User: The target is an SCP domain-containing protein from Bdelloidea.

Target sequence: MYNKVLNDLLYSHNFYRAHHSAPSLVISQRLNFIAQKYAEHLAATSKFEHSGNTFGNEPLGENLFMQWISEGRVPVSGREAAKNWYGEIELYDFKHPRYSEDTGHFTQMIWQSSQKMGVGVALSANGREVYIVTNYYPVGNIINPGYFERNVLPVKL

Starting minibinder: DEVKRFTVKLPGGATIDMEIRRRGDRIHVVVDASEDVNLREIFEAVAEVISENFDPEDVFELEFELRPSGKRLRWRFSAGNLTFVAEKSLR

The predicted pose of the binder on its target:
């Protein structure tokens, strides 16, 4: 379960990143550990909020995905999480690059200067909730002038 | 269009407000909740209200608005086996 989610998320990120002229991400085992601990925390508490976790003294990027199902066992899909995050491209105006809550997953996914990725996956005790945490280093979505222009490039061609 | 409103008290003591409106062949549900409310409790309450008041064949669009941040979460589902998805980006 975990290895499939991790591999699908890495592949999906790098597939999308190639279309946006961004270098491929590589997995960091230290980021995997950080993300996994936080995914387990989310699954235990059902408090859906950002971690505030850091990589040493450095900030991290963070995309969160959860799914809840009323009966049975929740499906677990890294590809679905990536598809939902990337789909925000439909809302992003490349003529006016900026941060928006409606597009922040997309912009972090393709953030050109981010180099490393880590993945955590956890289910609730009854198997009806799944939490997927993705952390990025260096952090994306920096709102200071110039950063979105340089880091969120349109699709090639 | 008929609008139905519900105020539901959750097991943890918090309350949520729901506005449910039929728009053609879709049912639009807006849930207004405090940001400190447990999402599991919210999802269970929403599912109960839907199962008690609507046909399982209806198509639902669900939007959360969290107070005080004003954050919005949106997704779409069909009846039968309800599925909720939430996502957050940093910054």
């Amino acid at each position: 379960m975990y290895n499939k989610v991790l591999n699908d998320l890495l592949y999906s990120h790098n597939f999308y990143r190639a279309h946006h002229s961004a270098p491929s991400l590589v997995i960091s085992q230290r980021l995997n550990f950080i993300a996994q601990k936080y995914a387990e925390h989310l699954a235990a508490t059902s408090k859906f909020e950002h971690s505030g976790n850091t990589f040493g003294n450095e900030p991290l990027g963070e995309n969160l995905f959860m799914q809840w199902i009323s009966e049975g066992r929740v499906p677990v899909s890294g590809r679905e999480a990536a598809k939902n995050w990337y789909g925000e491209i439909e809302l992003y105006d490349f003529k006016h690059p900026r941060y928006s809550e409606d597009t922040g997953h997309f912009t972090q996914m393709i953030w050109q200067s981010s180099q490393k990725m880590g993945v955590g996956v956890a289910l609730s005790a009854n198997g009806r909730e799944v939490y997927i945490v993705t952390n990025y280093y260096p952090v994306g979505n920096i709102i200071n002038p110039g950063y979105f222009e340089r880091n969120v490039l349109p699709v090639k061609l | 269009d008929e609008v139905k409103r519900f105020t539901v008290k959750l097991p943890g003591g918090a309350t949520i407000d729901m506005e449910i409106r039929r728009r053609g062949d879709r049912i639009h549900v807006v849930v207004d909740a405090s940001e400190d409310v447990n999402l599991r409790e919210i999802f269970e309450a929403v599912a109960e209200v839907i199962s008690e008041n609507f046909d399982p064949e209806d198509v639902f669009e669900l939007e959360f608005e969290l107070r005080p941040s004003g954050k919005r979460l949106r997704w779409r589902f069909s009846a039968g086996n309800l599925t909720f998805v939430a996502e957050k980006s940093l910054r």

Model: All structures and binding effects here are computed predictions, not measurements.

User: The binder's Glu87, on strand 6, touches target Phe65, Asn84, Trp85 and His105, close to the like-charged Glu88. Gain, loss or no change from glutamate 87 to lysine?

Model: No real change is predicted, so the starting design remains the running best. Lysine forms a salt bridge with target Glu88 but leaves Phe65, perhaps an even trade.

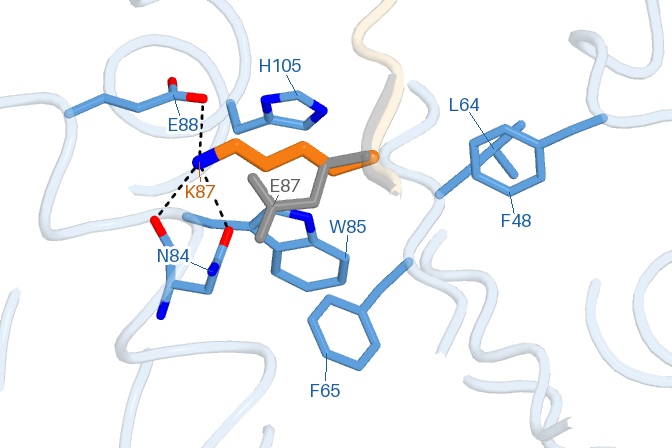
Glutamate 87 to lysine is shown near target Asn84, Trp85 and Glu88, with the old side chain gray, the new orange and target residues blue. Here and below, any dashes link polar atoms that lie close in one sampled model; a bond that most other predictions lack is treated as absent in the text.

User: Binder Lys88 lies against target Phe48, His50 and Leu64. With lysine 88 to phenylalanine and glutamate 87 to aspartate, would the grip loosen?

Model: No, the modelled grip stays about the same, and neither is kept. Asp87 touches less of the target, but Phe88 preserves the backbone pairing with target Leu64, which may matter more than either side chain.

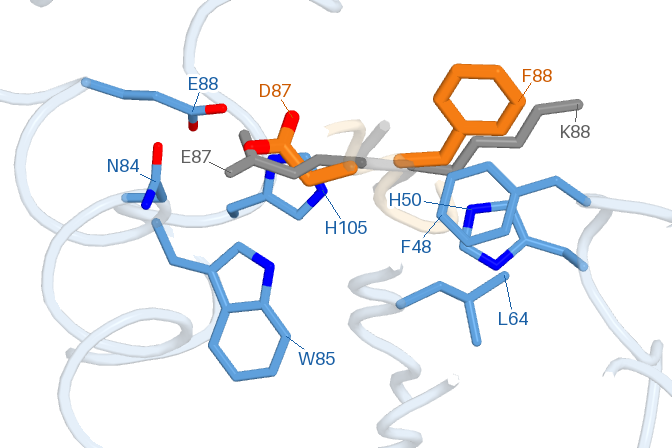
Lysine 88 to phenylalanine and glutamate 87 to aspartate appear with target Phe48, His50 and His105.

User: Phe43, on binder helix 1, rests on target Met66 and Trp68; Lys71, on strand 5, makes no steady contact. Do phenylalanine 43 to glutamine and lysine 71 to glutamine together favour binding?

Model: They disfavour predicted binding and are dropped. No reliable pose emerges. A polar amide probably suits that greasy patch poorly, though this mutant cannot separate the two mutations.

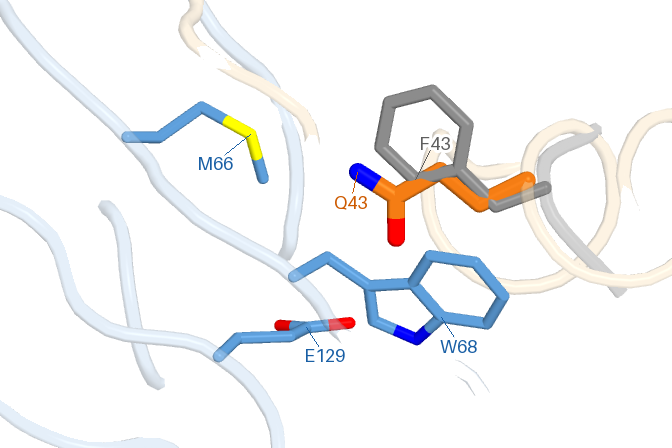
Phenylalanine 43 to glutamine is shown beside target Met66 and Trp68.

User: In the binder's loops, Asn38 hydrogen-bonds to target Thr45's backbone, Gly80 has no steady contact, and Leu90 touches target His50, Glu62 and Asn141. Is binding worse or better with asparagine 38 to methionine, glycine 80 to lysine and leucine 90 to asparagine?

Model: Better, by prediction, and this becomes the running best. Met38 rests on target Ser46, Asn90 on Val139, and Lys80 stays free. Binder strand 6 also slides two residues along the target's strand. Closer packing around target Ser46 may help, but no single mutation can be credited.

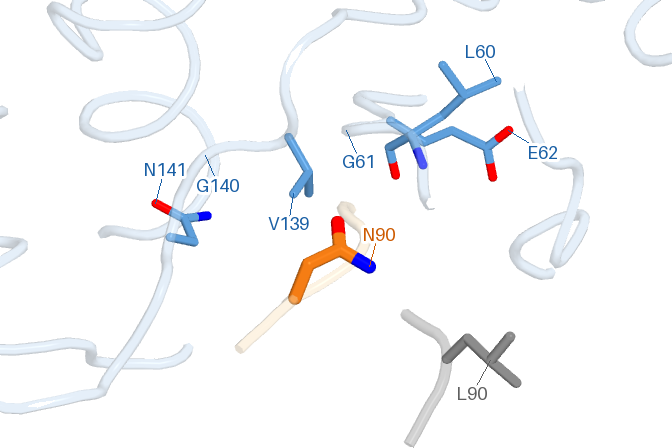
Leucine 90 to asparagine appears near target Glu62, Val139 and Asn141, with the old binder laid onto the new pose.

User: Binder Phe84 now pairs with and leans on target Met66, which Phe43 also touches. Does a mutant with phenylalanine 43 to tyrosine and phenylalanine 84 to alanine lose affinity?

Model: Yes, predicted affinity falls sharply, with no dependable pose, so both are discarded. Burying a hydroxyl or removing a ring could each spoil this hydrophobic cluster.

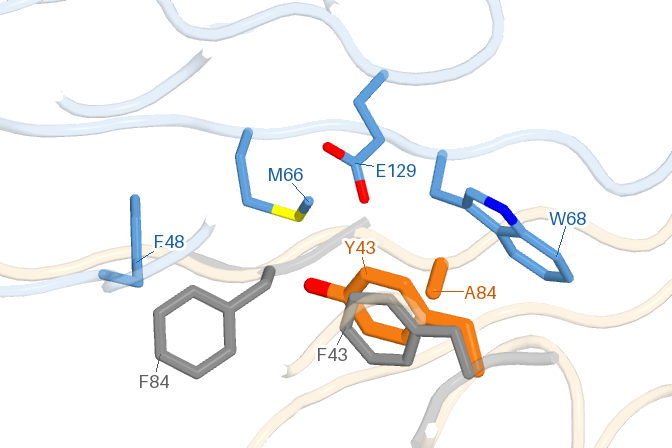
Phenylalanine 43 to tyrosine and phenylalanine 84 to alanine are shown with target Met66 and Trp68.

User: Binder Phe43 still covers target Met66 and Trp68. How does phenylalanine 43 to glutamine alone stack up against the running best?

Model: Far behind in predicted binding, and it is not kept. The pose becomes uncertain. This isolates position 43 and suggests the patch needs a large nonpolar partner.

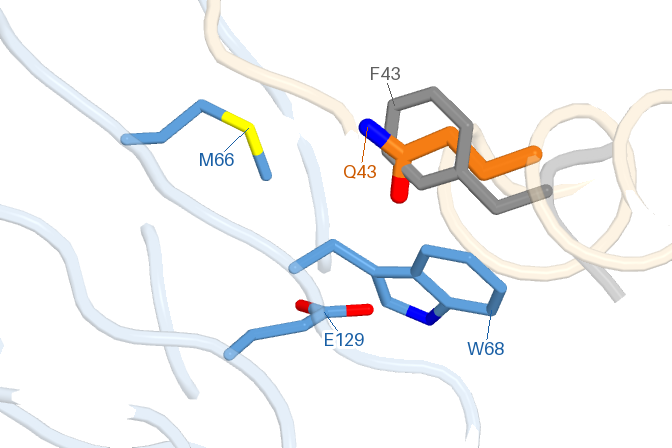
Phenylalanine 43 to glutamine is drawn against target Met66 and Trp68.

User: Binder Asp36, in a loop, grazes target Lys47, and Arg74, on strand 5, grazes Asp102. Binder Glu87 now hydrogen-bonds to target His50, Tyr99 and His105. Gain, loss or no change from aspartate 36 to phenylalanine, arginine 74 to glutamine and glutamate 87 to aspartate?

Model: A predicted loss, without a trustworthy pose, so none is kept. Aspartate may be too short to reach target Tyr99, but the other mutations also remove charges near opposite ones.

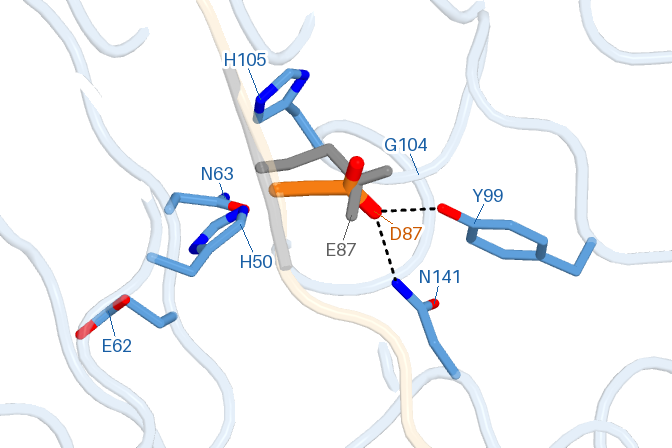
Glutamate 87 to aspartate appears among target His50, Tyr99 and His105.

User: Binder Arg40, on helix 1, salt-bridges target Glu129 and hydrogen-bonds to Ala43 and Ser46. Binder Ala86, on strand 6, sits against target Phe48 and pairs with Leu64. Would arginine 40 to tyrosine plus alanine 86 to threonine loosen the grip?

Model: Yes, the computed grip loosens greatly and no convincing pose remains, so both are dropped. Branched threonine may crowd a tight spot, or tyrosine may fit poorly in arginine's place.

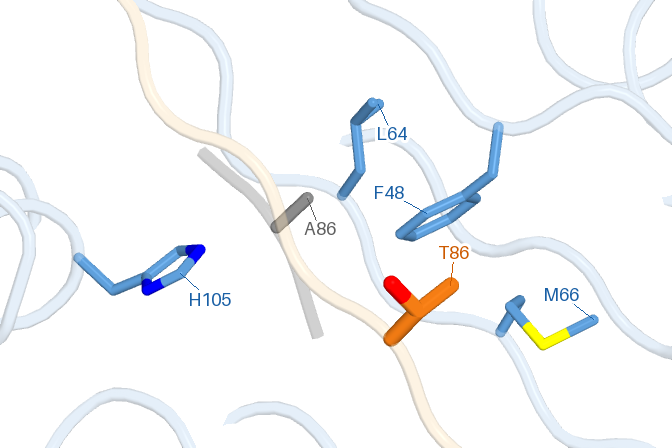
Alanine 86 to threonine is shown near target Phe48, Leu64 and Met66, with the mutant laid onto the earlier pose.

User: Binder Trp75, on strand 5, has no steady target contact, while Glu87 still bonds to target His50, Tyr99 and His105. Comment on whether tryptophan 75 to glycine with glutamate 87 to lysine favours binding.

Model: The pair favours predicted binding and becomes the running best. Strand 6 returns to its original alignment, with Lys87 salt-bridging target Glu88 and Gly75 making no contact. Matching charges may help, but the same lysine was neutral earlier, so the credit is unclear.

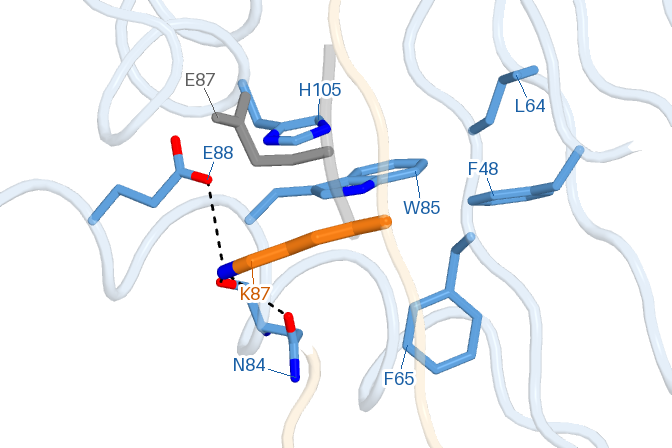
Glutamate 87 to lysine appears near target Asn84, Trp85 and Glu88, with the old binder laid onto the new pose.

User: Binder Asp36 brushes target Lys47, and Arg40 still bridges to Glu129. Is binding worse or better with aspartate 36 to asparagine and arginine 40 to histidine?

Model: Most likely neither, as predicted, and the running best stands. Asn36 has no steady contact, and His40 only hydrogen-bonds to target Ser46. The Glu129 salt bridge therefore looks dispensable, although new packing by binder Asn81 and Leu82 may compensate.

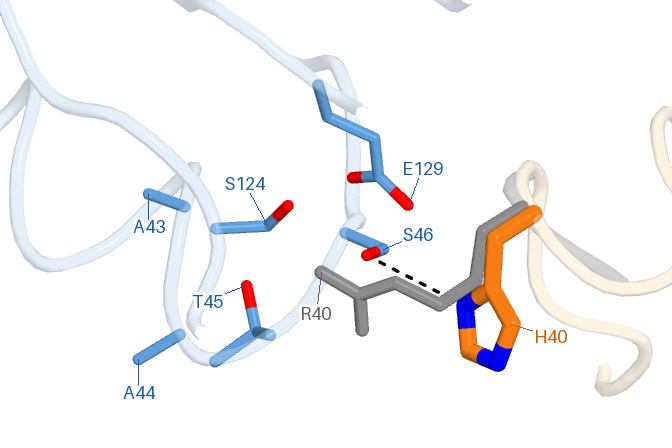
Arginine 40 to histidine is shown with target Ala43, Ser46 and Glu129.

User: Binder Phe84 now pairs with and lies on target Trp68. Does phenylalanine 84 to tyrosine lose affinity?

Model: Yes, predicted affinity drops, so phenylalanine stays. Tyrosine keeps the same contacts and binder Asn90 even gains some, so contacts don't explain the loss. The hydroxyl may be costly to bury.

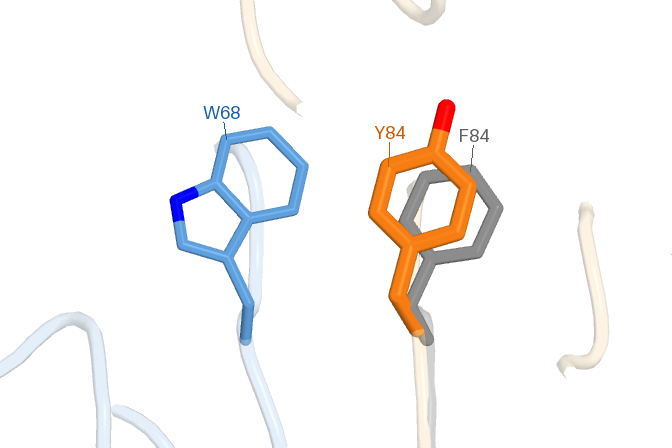
Phenylalanine 84 to tyrosine is drawn beside target Trp68.

User: Binder Lys88 touches target Phe48, Glu49, His50 and Leu64. How does lysine 88 to glutamine compare with the running best?

Model: Roughly level in modelled binding, and lysine stays. Glutamine gives up target Glu49 but keeps the other packing and the backbone bonds. As with phenylalanine, the positive charge seems unnecessary.

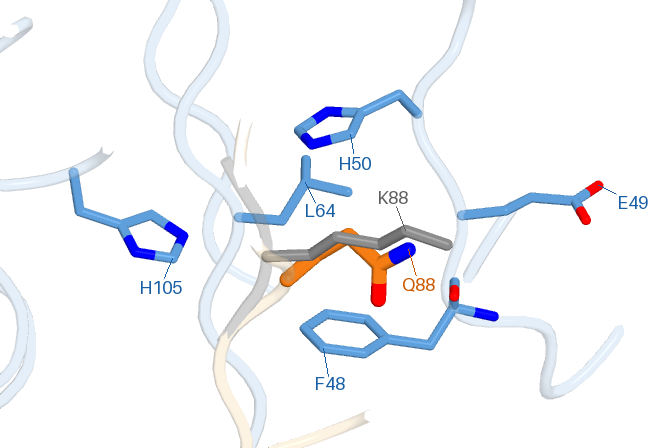
Lysine 88 to glutamine appears among target Phe48, Glu49, His50 and Leu64.

User: Binder Glu44, on helix 1, leans on target Trp68. Gain, loss or no change from glutamate 44 to isoleucine?

Model: Essentially no predicted change, so it is left out. Isoleucine only skims target Trp68, probably too little for its hydrophobicity to pay.

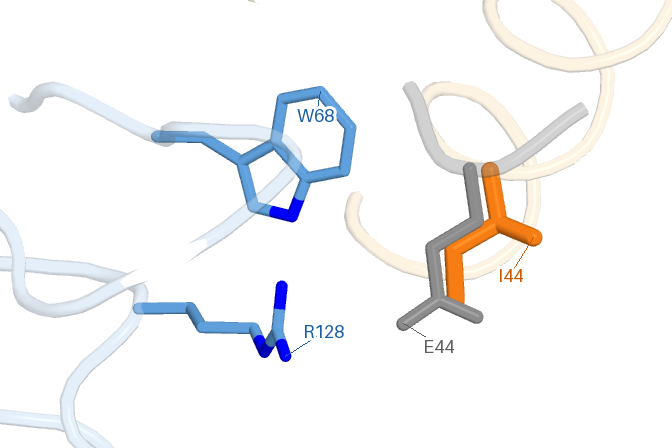
Glutamate 44 to isoleucine is shown near target Trp68 and Arg128.

User: Binder Asn81, in the loop before strand 6, hydrogen-bonds to target Ser70. Would asparagine 81 to glycine loosen the grip?

Model: No, the predicted grip tightens, giving a new running best. Glycine only brushes target Ser70 and Glu71, while binder Ser89 gains a hydrogen bond to Tyr99 and Asn90 reaches Leu60 and Gly61. A more flexible turn may let the strand settle better.

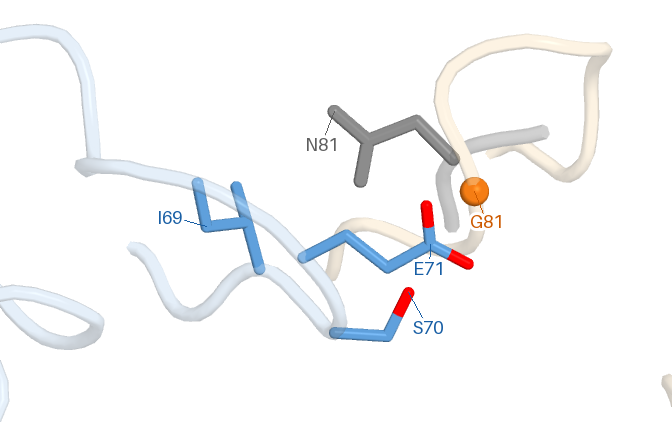
Asparagine 81 to glycine appears beside target Ile69, Ser70 and Glu71.

User: Binder Asp25, in a loop, has no steady contact, and Ala47, on helix 1, touches target Trp68. Do aspartate 25 to asparagine and alanine 47 to tyrosine favour or disfavour binding?

Model: They strongly favour predicted binding, and both are kept. Tyr47 spreads over target Trp68 and Ser70 and hydrogen-bonds to Glu71, while Asn25 stays clear. Tyrosine is the likelier cause, its ring covering nonpolar surface and its hydroxyl finding a partner, though it is never tested alone.

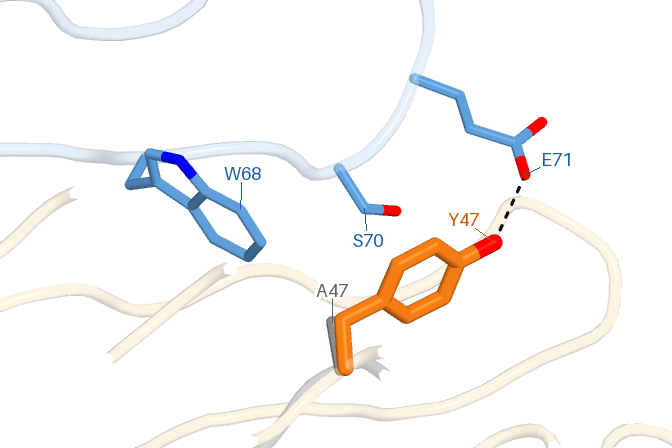
Alanine 47 to tyrosine is shown with target Trp68, Ser70 and Glu71.

User: Which design is best overall, and what does this target want?

Model: That last mutant, predicted to bind far better than the start, with a confidently modelled interface.

Final sequence: DEVKRFTVKLPGGATIDMEIRRRGNRIHVVVDASEDVMLREIFEAVYEVISENFDPEDVFELEFELRPSGKRLRGRFSAKGLTFVAKKSNR

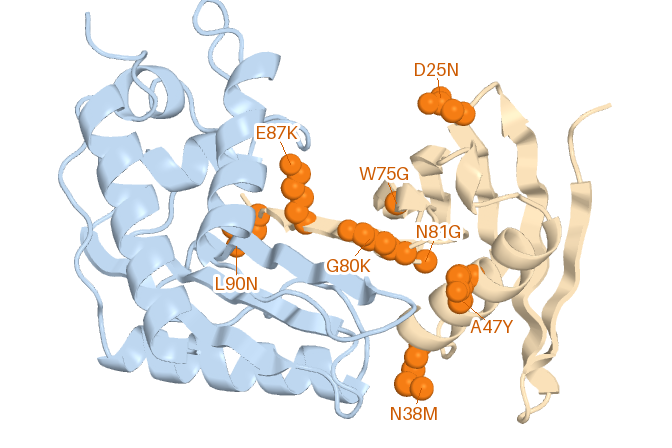
The whole final complex is shown with the target pale blue, the binder pale orange and side chains that differ from the start as orange spheres.

The predictions favour a binder strand, here residues 82 to 90, pairing its backbone with the target's from Ser70 to Glu62. Beside it, they favour nonpolar cover for target Phe48, Met66 and Trp68, supplied by binder Leu39, Phe43, Phe84 and a small Ala86. The best design adds Tyr47 reaching target Glu71, a flexible Gly81 and Lys87 facing target Glu88.

Binder positions 44 and 88 tolerate quite different side chains, and 40 accepts histidine. Avoid glutamine at 43 and tyrosine at 84. Be wary of tyrosine at 40 or 43, alanine at 84 and threonine at 86, each seen only in a double mutant predicted to bind far worse.